The target is a protein with a methyltransferase domain, from an uncultured Caudovirales phage. The site of interest combines an exposed strand with the helices and loops around it, and the binder is a 65-residue miniprotein.

Target sequence: MEHFYQHIQGWHNAEDVYSRAVENYPSGSHFVEVGSWRGRSAAHMAVLIANSGKQIKFDCVDTWRGTLNEELHQNDPSVVNDTIYDEFLANMKPVEGYYTAIRMPSVEAAKLYADASLDFVYIDADHEYEGILADIKAWLPKVKPNGGVIAGDDYGHAQGSEGVQRAVREIFGDDFMTNGLGWGKNL

Starting binder: MTKEELGKLAFNEWAEETFSALAPDEKLEFVSADLRAEEVGGKLRFPPHLVFKLNGNEYEITKTL

Predicted structure:
């Protein structure tokens, strides 16, 4: 299957992280993306999984309604008209069967997962300190403590990364990695 | 079997994977399913759209076939 995520509107800073996750984990692994929006990153992951021939469960967690505190989201016609979810489903049409869409707030969705059950979690939902901290606290216990990965976006931006940096350092101290604009913790 | 019965079976199969995760005081309830159930290899597949409650709040999951 040819990659098509490049034609989907949005940002995807985790291409190498996603490629390595699919390469490094076997069939039976369980991946979660928190913050899927229009599906650019989700489509990339789903094609990687399809092309690997591995049976990897991939869940996309988002409300698809935007963040109430972000002015950019409040001015987006698709947020105002509540059409982001339909856009996501349309964009993901070629990779039907390779993902599950979970339309829940991030912290509530984490409750659906057993502790120490997830192989890979990627967090890209909220850029504010309180939101990111809540997400890490909710999802970290769900990641396998031996061989699991928790990672996220927006660590390395020149502006707007202060909340992410603070939350990541509060949880992990200096014991984490950065890769481009993202952060990651191998457990 | 009705569409509702098939939707509840599909939800229950999904929920068996999930129920061990929930704390004892959390409540997961089936609400509805939009079914396009297909039999593949003698197994029933999950519907594309499930609506449920977690602790009284309504949410949805779309599993693709």
């Amino acid at each position: 299957m040819e990659h098509f995520y490049q034609h989907i509107q949005g940002w995807h800073n985790a291409e190498d992280v996603y490629s390595r996750a699919v390469e490094n984990y076997p069939s039976g692994s369980h991946f979660v993306e928190v913050g899927s929006w229009r599906g650019r990153s989700a489509a990339h992951m789903a094609v990687l999984i399809a092309n690997s021939g591995k049976q990897i469960k991939f869940d996309c967690v988002d409300t698809w309604r935007g963040t109430l505190n972000e002015e950019l989201h409040q001015n987006d016609p698709s947020v105002v008209n509540d059409t982001i979810y339909d856009e996501f489903l349309a964009n993901m049409k070629p990779v039907e069967g390779y993902y599950t869409a979970i339309r829940m707030p991030s912290v509530e969705a984490a409750k659906l997962y057993a502790d120490a059950s997830l192989d890979f979690v990627y967090i890209d939902a909220d850029h504010e300190y309180e939101g990111i901290l809540a997400d890490i606290k909710a999802w970290l216990p769900k990641v396998k403590p031996n061989g699991g990965v928790i990672a996220g976006d927006d660590y390395g931006h020149a502006q707007g990364s202060e909340g992410v940096q603070r939350a990541v350092r509060e949880i992990f101290g200096d014991d984490f990695m950065t890769n481009g604009l993202g952060w990651g913790k191998n457990l | 079997m009705t569409k509702e019965e098939l939707g509840k079976l599909a939800f229950n199969e999904w929920a068996e994977e999930t129920f061990s995760a929930l704390a004892p005081d959390e409540k997961l309830e089936f609400v509805s399913a939009d079914l396009r159930a297909e039999e593949v290899g003698g197994k029933l597949r999950f519907p594309p759209h499930l609506v449920f409650k977690l602790n009284g709040n309504e949410y949805e999951i779309t599993k693709t076939l």

All structures and binding effects here are computed predictions, not measurements, and may be mistaken.

At the start, the binder's third strand pairs with the target's strand: binder Glu60 and Thr62 form backbone hydrogen bonds with target Arg103 and Ala101. Alongside, binder Phe52 and Tyr59 cover target Met104, while the binder's first helix and the following loop rest against target Leu112, Tyr113 and Ala114. Each step alters the baseline, meaning the best design so far.

## Step 1: A10K

The first substitution is A10K, and the predicted outcome for binding is a decline. Binder Ala10, in the first helix, has no steady contact with the target, yet with lysine there the complex cannot be placed reliably. The contacts do not explain this, and the baseline stays.

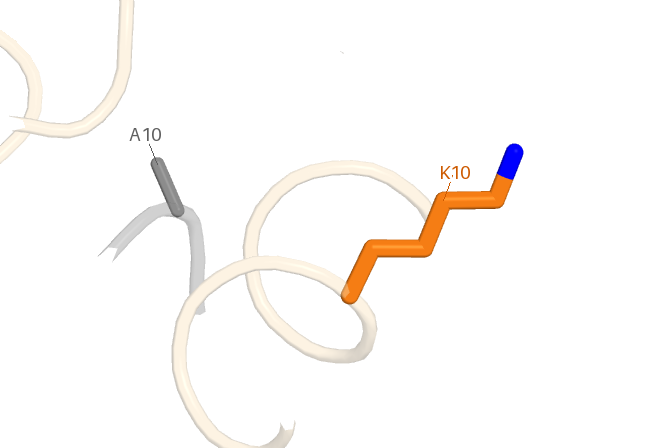
A10K, laid onto the earlier design's pose, with the old side chain gray and the new one orange; target residues, blue in close-ups, are too distant to appear. Throughout, dashed lines are the polar contacts of just the one model drawn; a bond that most other predictions lack is treated as absent in the text.

## Step 2: A21N and T62D

The predicted affinity of the A21N and T62D variant falls behind the baseline's. Binder Ala21 lies in a loop against target Tyr113 and Ala114, while binder Thr62 pairs with target Ala101 and hydrogen-bonds to Tyr85. The variant has no dependable binding mode. Asparagine may crowd the loop contact, or aspartate, a poor strand former, may disturb the pairing. Neither is kept.

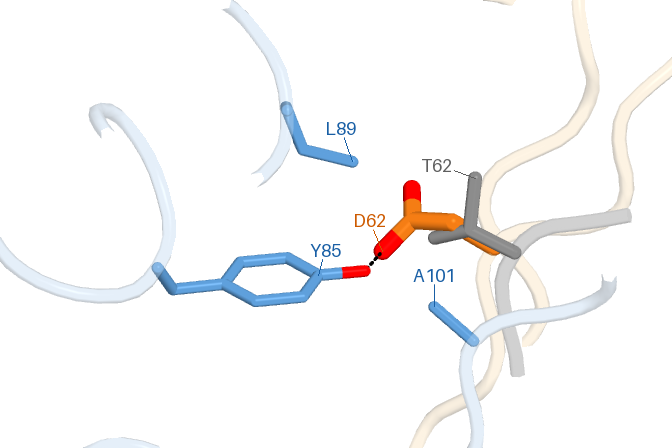
T62D with target Tyr85, Leu89 and Ala101.

## Step 3: F52A

Carrying F52A, the modelled complex appears less stable than the baseline. Binder Phe52, on the second strand, lies against target Met104, and with alanine no convincing pose emerges. Aromatic rings pack well on methionine, and a methyl group probably cannot replace that surface. Phe52 stays.

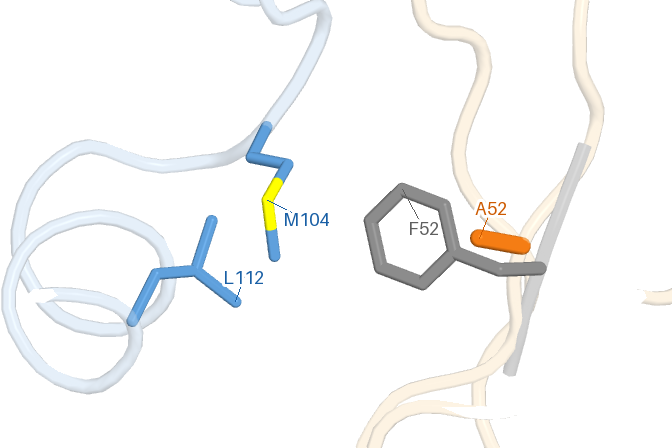
F52A with target Met104 and Leu112.

## Step 4: E60H

For binding to the target, E60H is predicted to be harmful. Binder Glu60 meets target Arg103 through both backbone hydrogen bonding and packing, whereas the histidine variant's placement is uncertain. The imidazole ring may fit poorly beside the arginine, and the substitution is dropped.

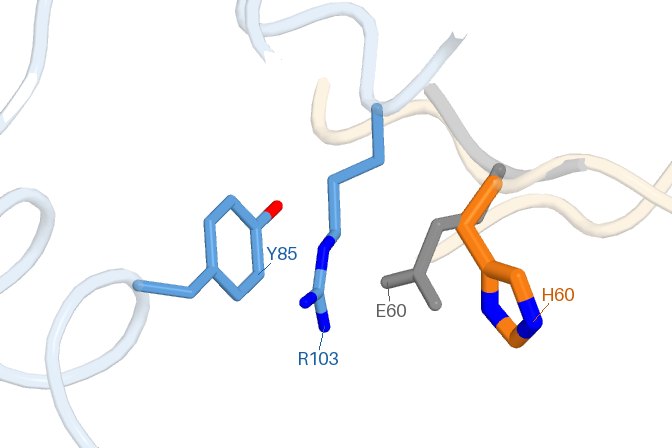
E60H with target Tyr85 and Arg103.

## Step 5: A21T

The A21T variant, as modelled, seems a weaker binder. Alanine's contacts with target Tyr113 and Ala114 give way to a complex with no settled arrangement. This time position 21 changes alone, so the result suggests that the loop has little room for a larger, branched side chain. Ala21 is retained.

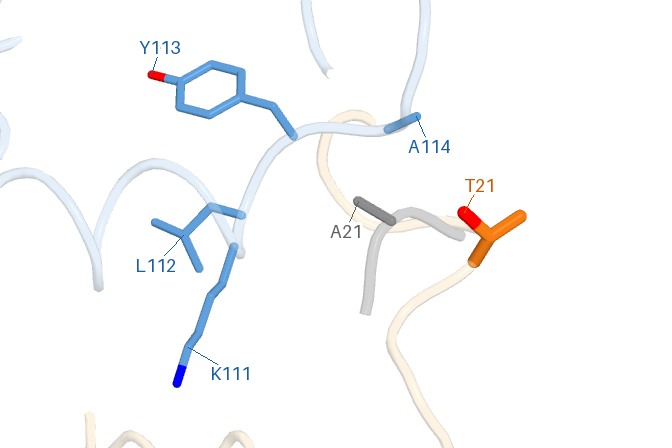
A21T, laid onto the earlier design's pose, with target Lys111, Leu112, Tyr113 and Ala114.

## Step 6: E26Q and Y59H

With E26Q and Y59H together, the predicted outcome is a decline. In the baseline, binder Glu26 reaches from a loop to form a salt bridge with target Lys111, and binder Tyr59 covers target Met104, Pro105 and Glu108. The variant docks unreliably. Either the lost charge or the smaller, more polar ring could be responsible, and both substitutions are discarded.

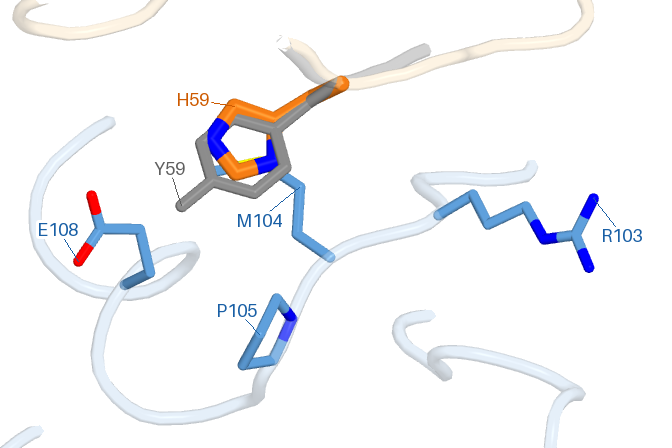
Y59H with target Arg103, Met104, Pro105 and Glu108.

## Step 7: T18W and E26D

The computed affinity of the T18W and E26D variant comes out ahead. In the binder's helix, Thr18 touches only target Leu112, while tryptophan also reaches Thr100, Ile102 and Tyr113. The shorter Asp26 gives up the salt bridge and only grazes target Lys111. The extra buried surface is a tempting explanation, but a paired change cannot assign credit. Both enter the baseline.

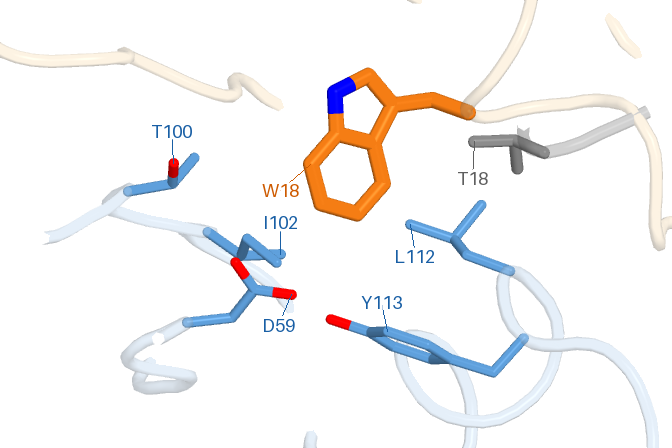
T18W with target Asp59, Thr100, Ile102, Leu112 and Tyr113.

## Step 8: E17D

With E17D, the modelled complex appears about as stable as the baseline. Binder Glu17 forms a salt bridge with target Lys57 in the starting design, but has no persistent contact in the current one. Aspartate has none either, so shortening this helix side chain seems to cost nothing. The baseline is unchanged.

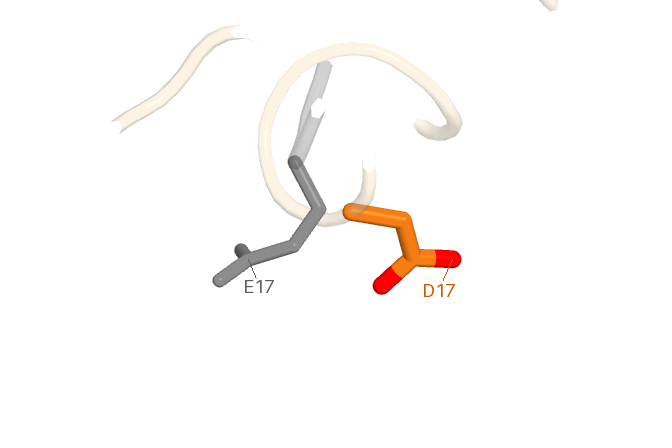
E17D, with no target residue near enough to draw.

## Step 9: I61V and T64S

Together, I61V and T64S are predicted to matter little for binding. On the binder's third strand, valine packs on target Ile102 as isoleucine does. Serine, like threonine, touches target Glu96 and Tyr99 and hydrogen-bonds to the backbone of Gly97 and Tyr99. Elsewhere, the salt bridge from binder Glu17 to target Lys57 returns, and one from binder Arg45 to target Glu96 goes. Both smaller residues seem adequate, but neither is adopted.

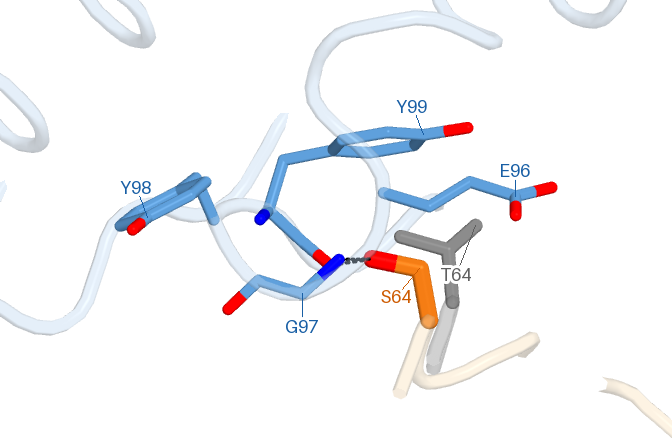
T64S with target Glu96, Gly97, Tyr98 and Tyr99.

## Step 10: P48V

The P48V variant is modelled as a stronger binder. Neither residue at this second-strand position steadily touches the target, so the effect is presumably indirect: valine suits a strand and supplies the backbone NH that proline lacks.

Contacts shift elsewhere. Binder Glu17 bridges to target Lys57, binder Lys63 packs on target Thr100, and binder Arg45 trades its salt bridge with target Glu96 for a hydrogen bond to that residue's backbone. Binder Thr64 loses hydrogen bonds to target Gly97 and Tyr99. Val48 joins the baseline.

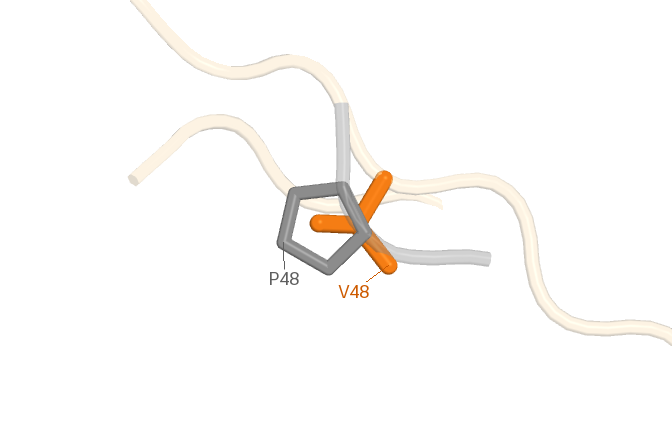
P48V, with no target residue close enough to show.

## Step 11: L54Y

Next comes L54Y, and predicted binding declines. Binder Leu54, on the second strand, now rests on target Glu108. Tyrosine lies against Lys111 and Leu112 instead, and binder Tyr59 also loses touch with Glu108. The bulkier ring may disturb the packing along this target helix, so leucine stays.

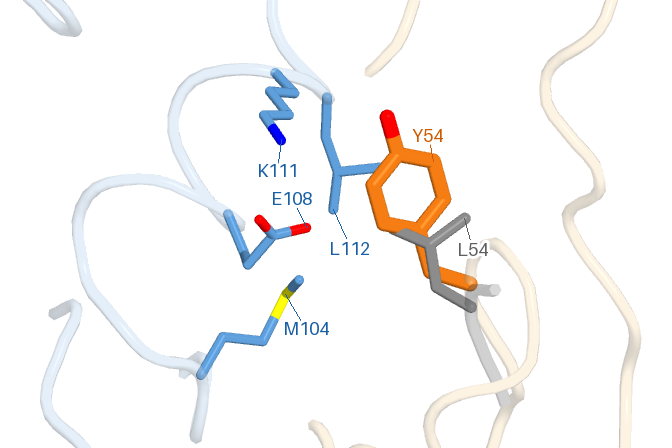
L54Y with target Met104, Glu108, Lys111 and Leu112.

## Step 12: E60I

The expected affinity of the E60I variant is about even with the baseline's. Isoleucine gives up the salt bridge that binder Glu60 now makes with target Arg103, but keeps the backbone hydrogen bond and the packing. Binder Lys63 also leaves target Thr100. The charge thus looks dispensable, and histidine's difficulty in step 4 may lie in its shape or weaker strand preference. Glu60 remains.

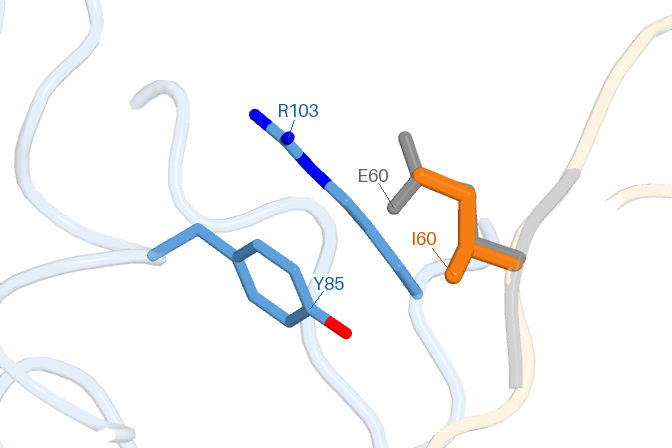
E60I with target Tyr85 and Arg103.

## Step 13: Y59F

Carrying Y59F, the predicted complex appears less stable. Phenylalanine keeps target Met104 and picks up Leu112, but loses Pro105 and Glu108. Binder Arg45 and Lys63 also lose contacts with target Glu96 and Thr100, respectively. Only a hydroxyl is removed, so that group may help orient the ring, although no hydrogen bond from it is evident. Tyr59 stays.

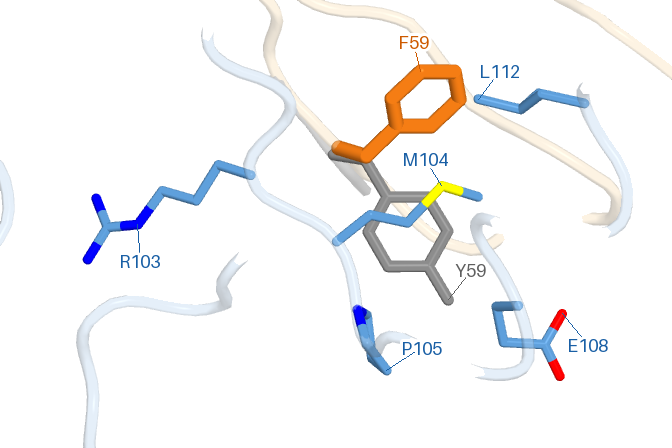
Y59F with target Arg103, Met104, Pro105, Glu108 and Leu112.

## Step 14: L54E

L54E is predicted to harm binding. Where leucine packs on target Glu108, glutamate brings a like charge close, which probably repels. Contacts around target Leu112 rearrange, and binder Ala21 comes away from target Tyr113 and Ala114. Taken with step 11, this suggests that position 54 prefers a medium-sized nonpolar residue, and Leu54 is kept.

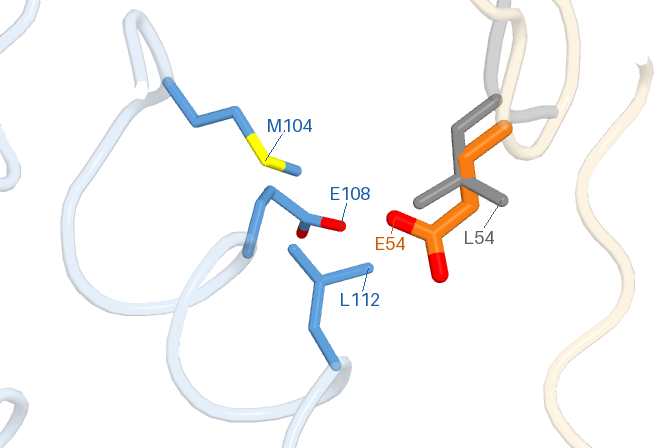
L54E with target Met104, Glu108 and Leu112.

## Step 15: W18T

The W18T variant, modelled with the target, seems a much stronger binder. In this baseline, binder Trp18 has lost its broad contacts and only brushes target Leu112, as does the restored threonine. Binder Arg45 regains its salt bridge with target Glu96, although binder Arg36 approaches the like-charged target Lys93.

These contacts hardly explain so large a gain. Perhaps a bulky ring with little to pack against hinders the fit. The result also cautions against crediting tryptophan for step 7. Thr18 enters the baseline.

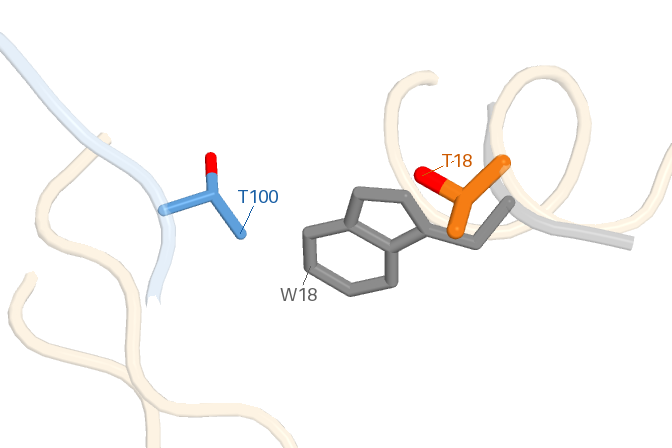
W18T with target Thr100.

## Step 16: A21F and R45E

The pair A21F and R45E brings a steep decline in predicted binding. The baseline has binder Ala21 against target Tyr113 and Ala114, and binder Arg45, on the second strand, bridging to target Glu96. No credible pose is found for the variant. Phenylalanine may overfill the loop contact, and the charge reversal may turn attraction into repulsion. Their shares cannot be separated, and neither is kept.

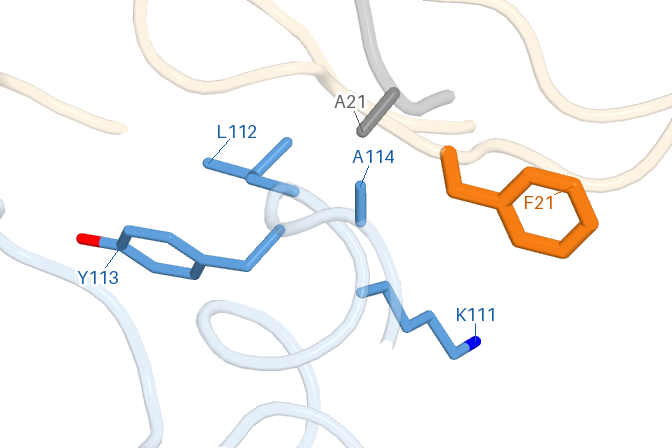
A21F with target Lys111, Leu112, Tyr113 and Ala114.

## Step 17: Y59I

The computed affinity of the Y59I variant comes out far behind. Binder Tyr59 spans target Met104 and Pro105, whereas isoleucine reaches only Met104, and binder Phe52 loses its own contact with that methionine. Binder Arg36 moves away from target Lys93, evidently without compensating. A flat ring of tyrosine's reach seems to organize this patch, and the baseline stands.

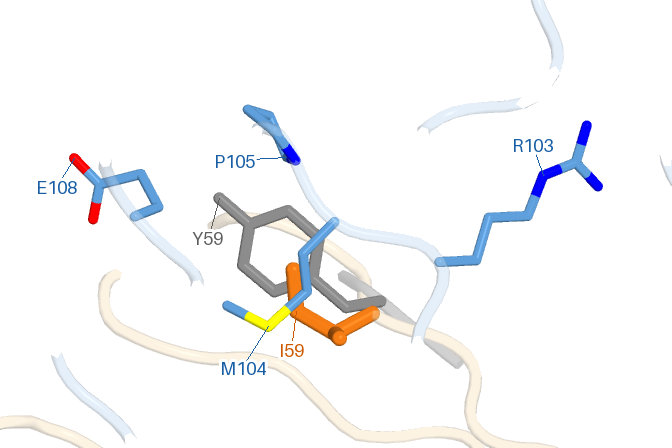
Y59I with target Arg103, Met104, Pro105 and Glu108.

## The final design

The best design is that of step 15, which differs from the start only by E26D and P48V. It is predicted to bind far better than the starting design, with a confidently modelled interface.

Final binder: MTKEELGKLAFNEWAEETFSALAPDDKLEFVSADLRAEEVGGKLRFPVHLVFKLNGNEYEITKTL

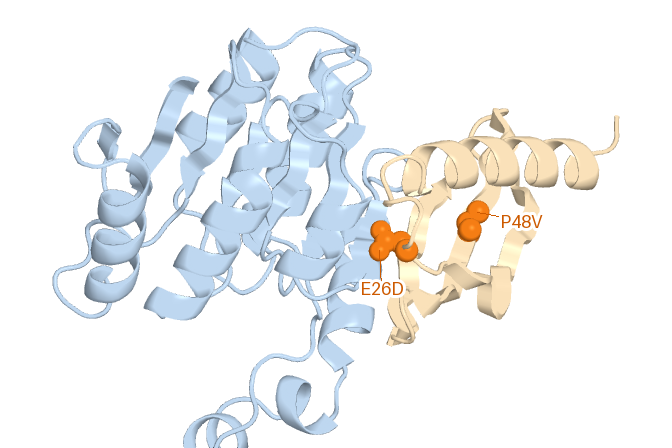
The whole final complex, with the target pale blue, the binder pale orange and side chains that differ from the start as orange spheres.

## What the target wants

The predictions favor a binder strand paired with target Ala101 through Arg103. Binder Thr62 hydrogen-bonds to target Tyr85, and a branched nonpolar residue at 61 covers target Ile102. Position 60 accepts glutamate or isoleucine, but not histidine. Behind this strand, valine is preferred to proline at 48, apparently for the binder's own structure.

Target Met104 and Pro105 call for aromatic cover from binder Phe52 and Tyr59, and even phenylalanine at 59 falls short. Near target Tyr113 and Ala114, the models favor a small alanine at 21. Binder Arg45 complements target Glu96, though it is never varied alone. Asp26 is likewise untested on its own, but shows that a salt bridge to target Lys111 is not required.

The predictions argue against stripping the aromatic pair, enlarging position 21, placing lysine at 10, keeping tryptophan at 18 alongside Val48, or putting an acid or a bulky ring at 54, beside the target helix that carries Glu108.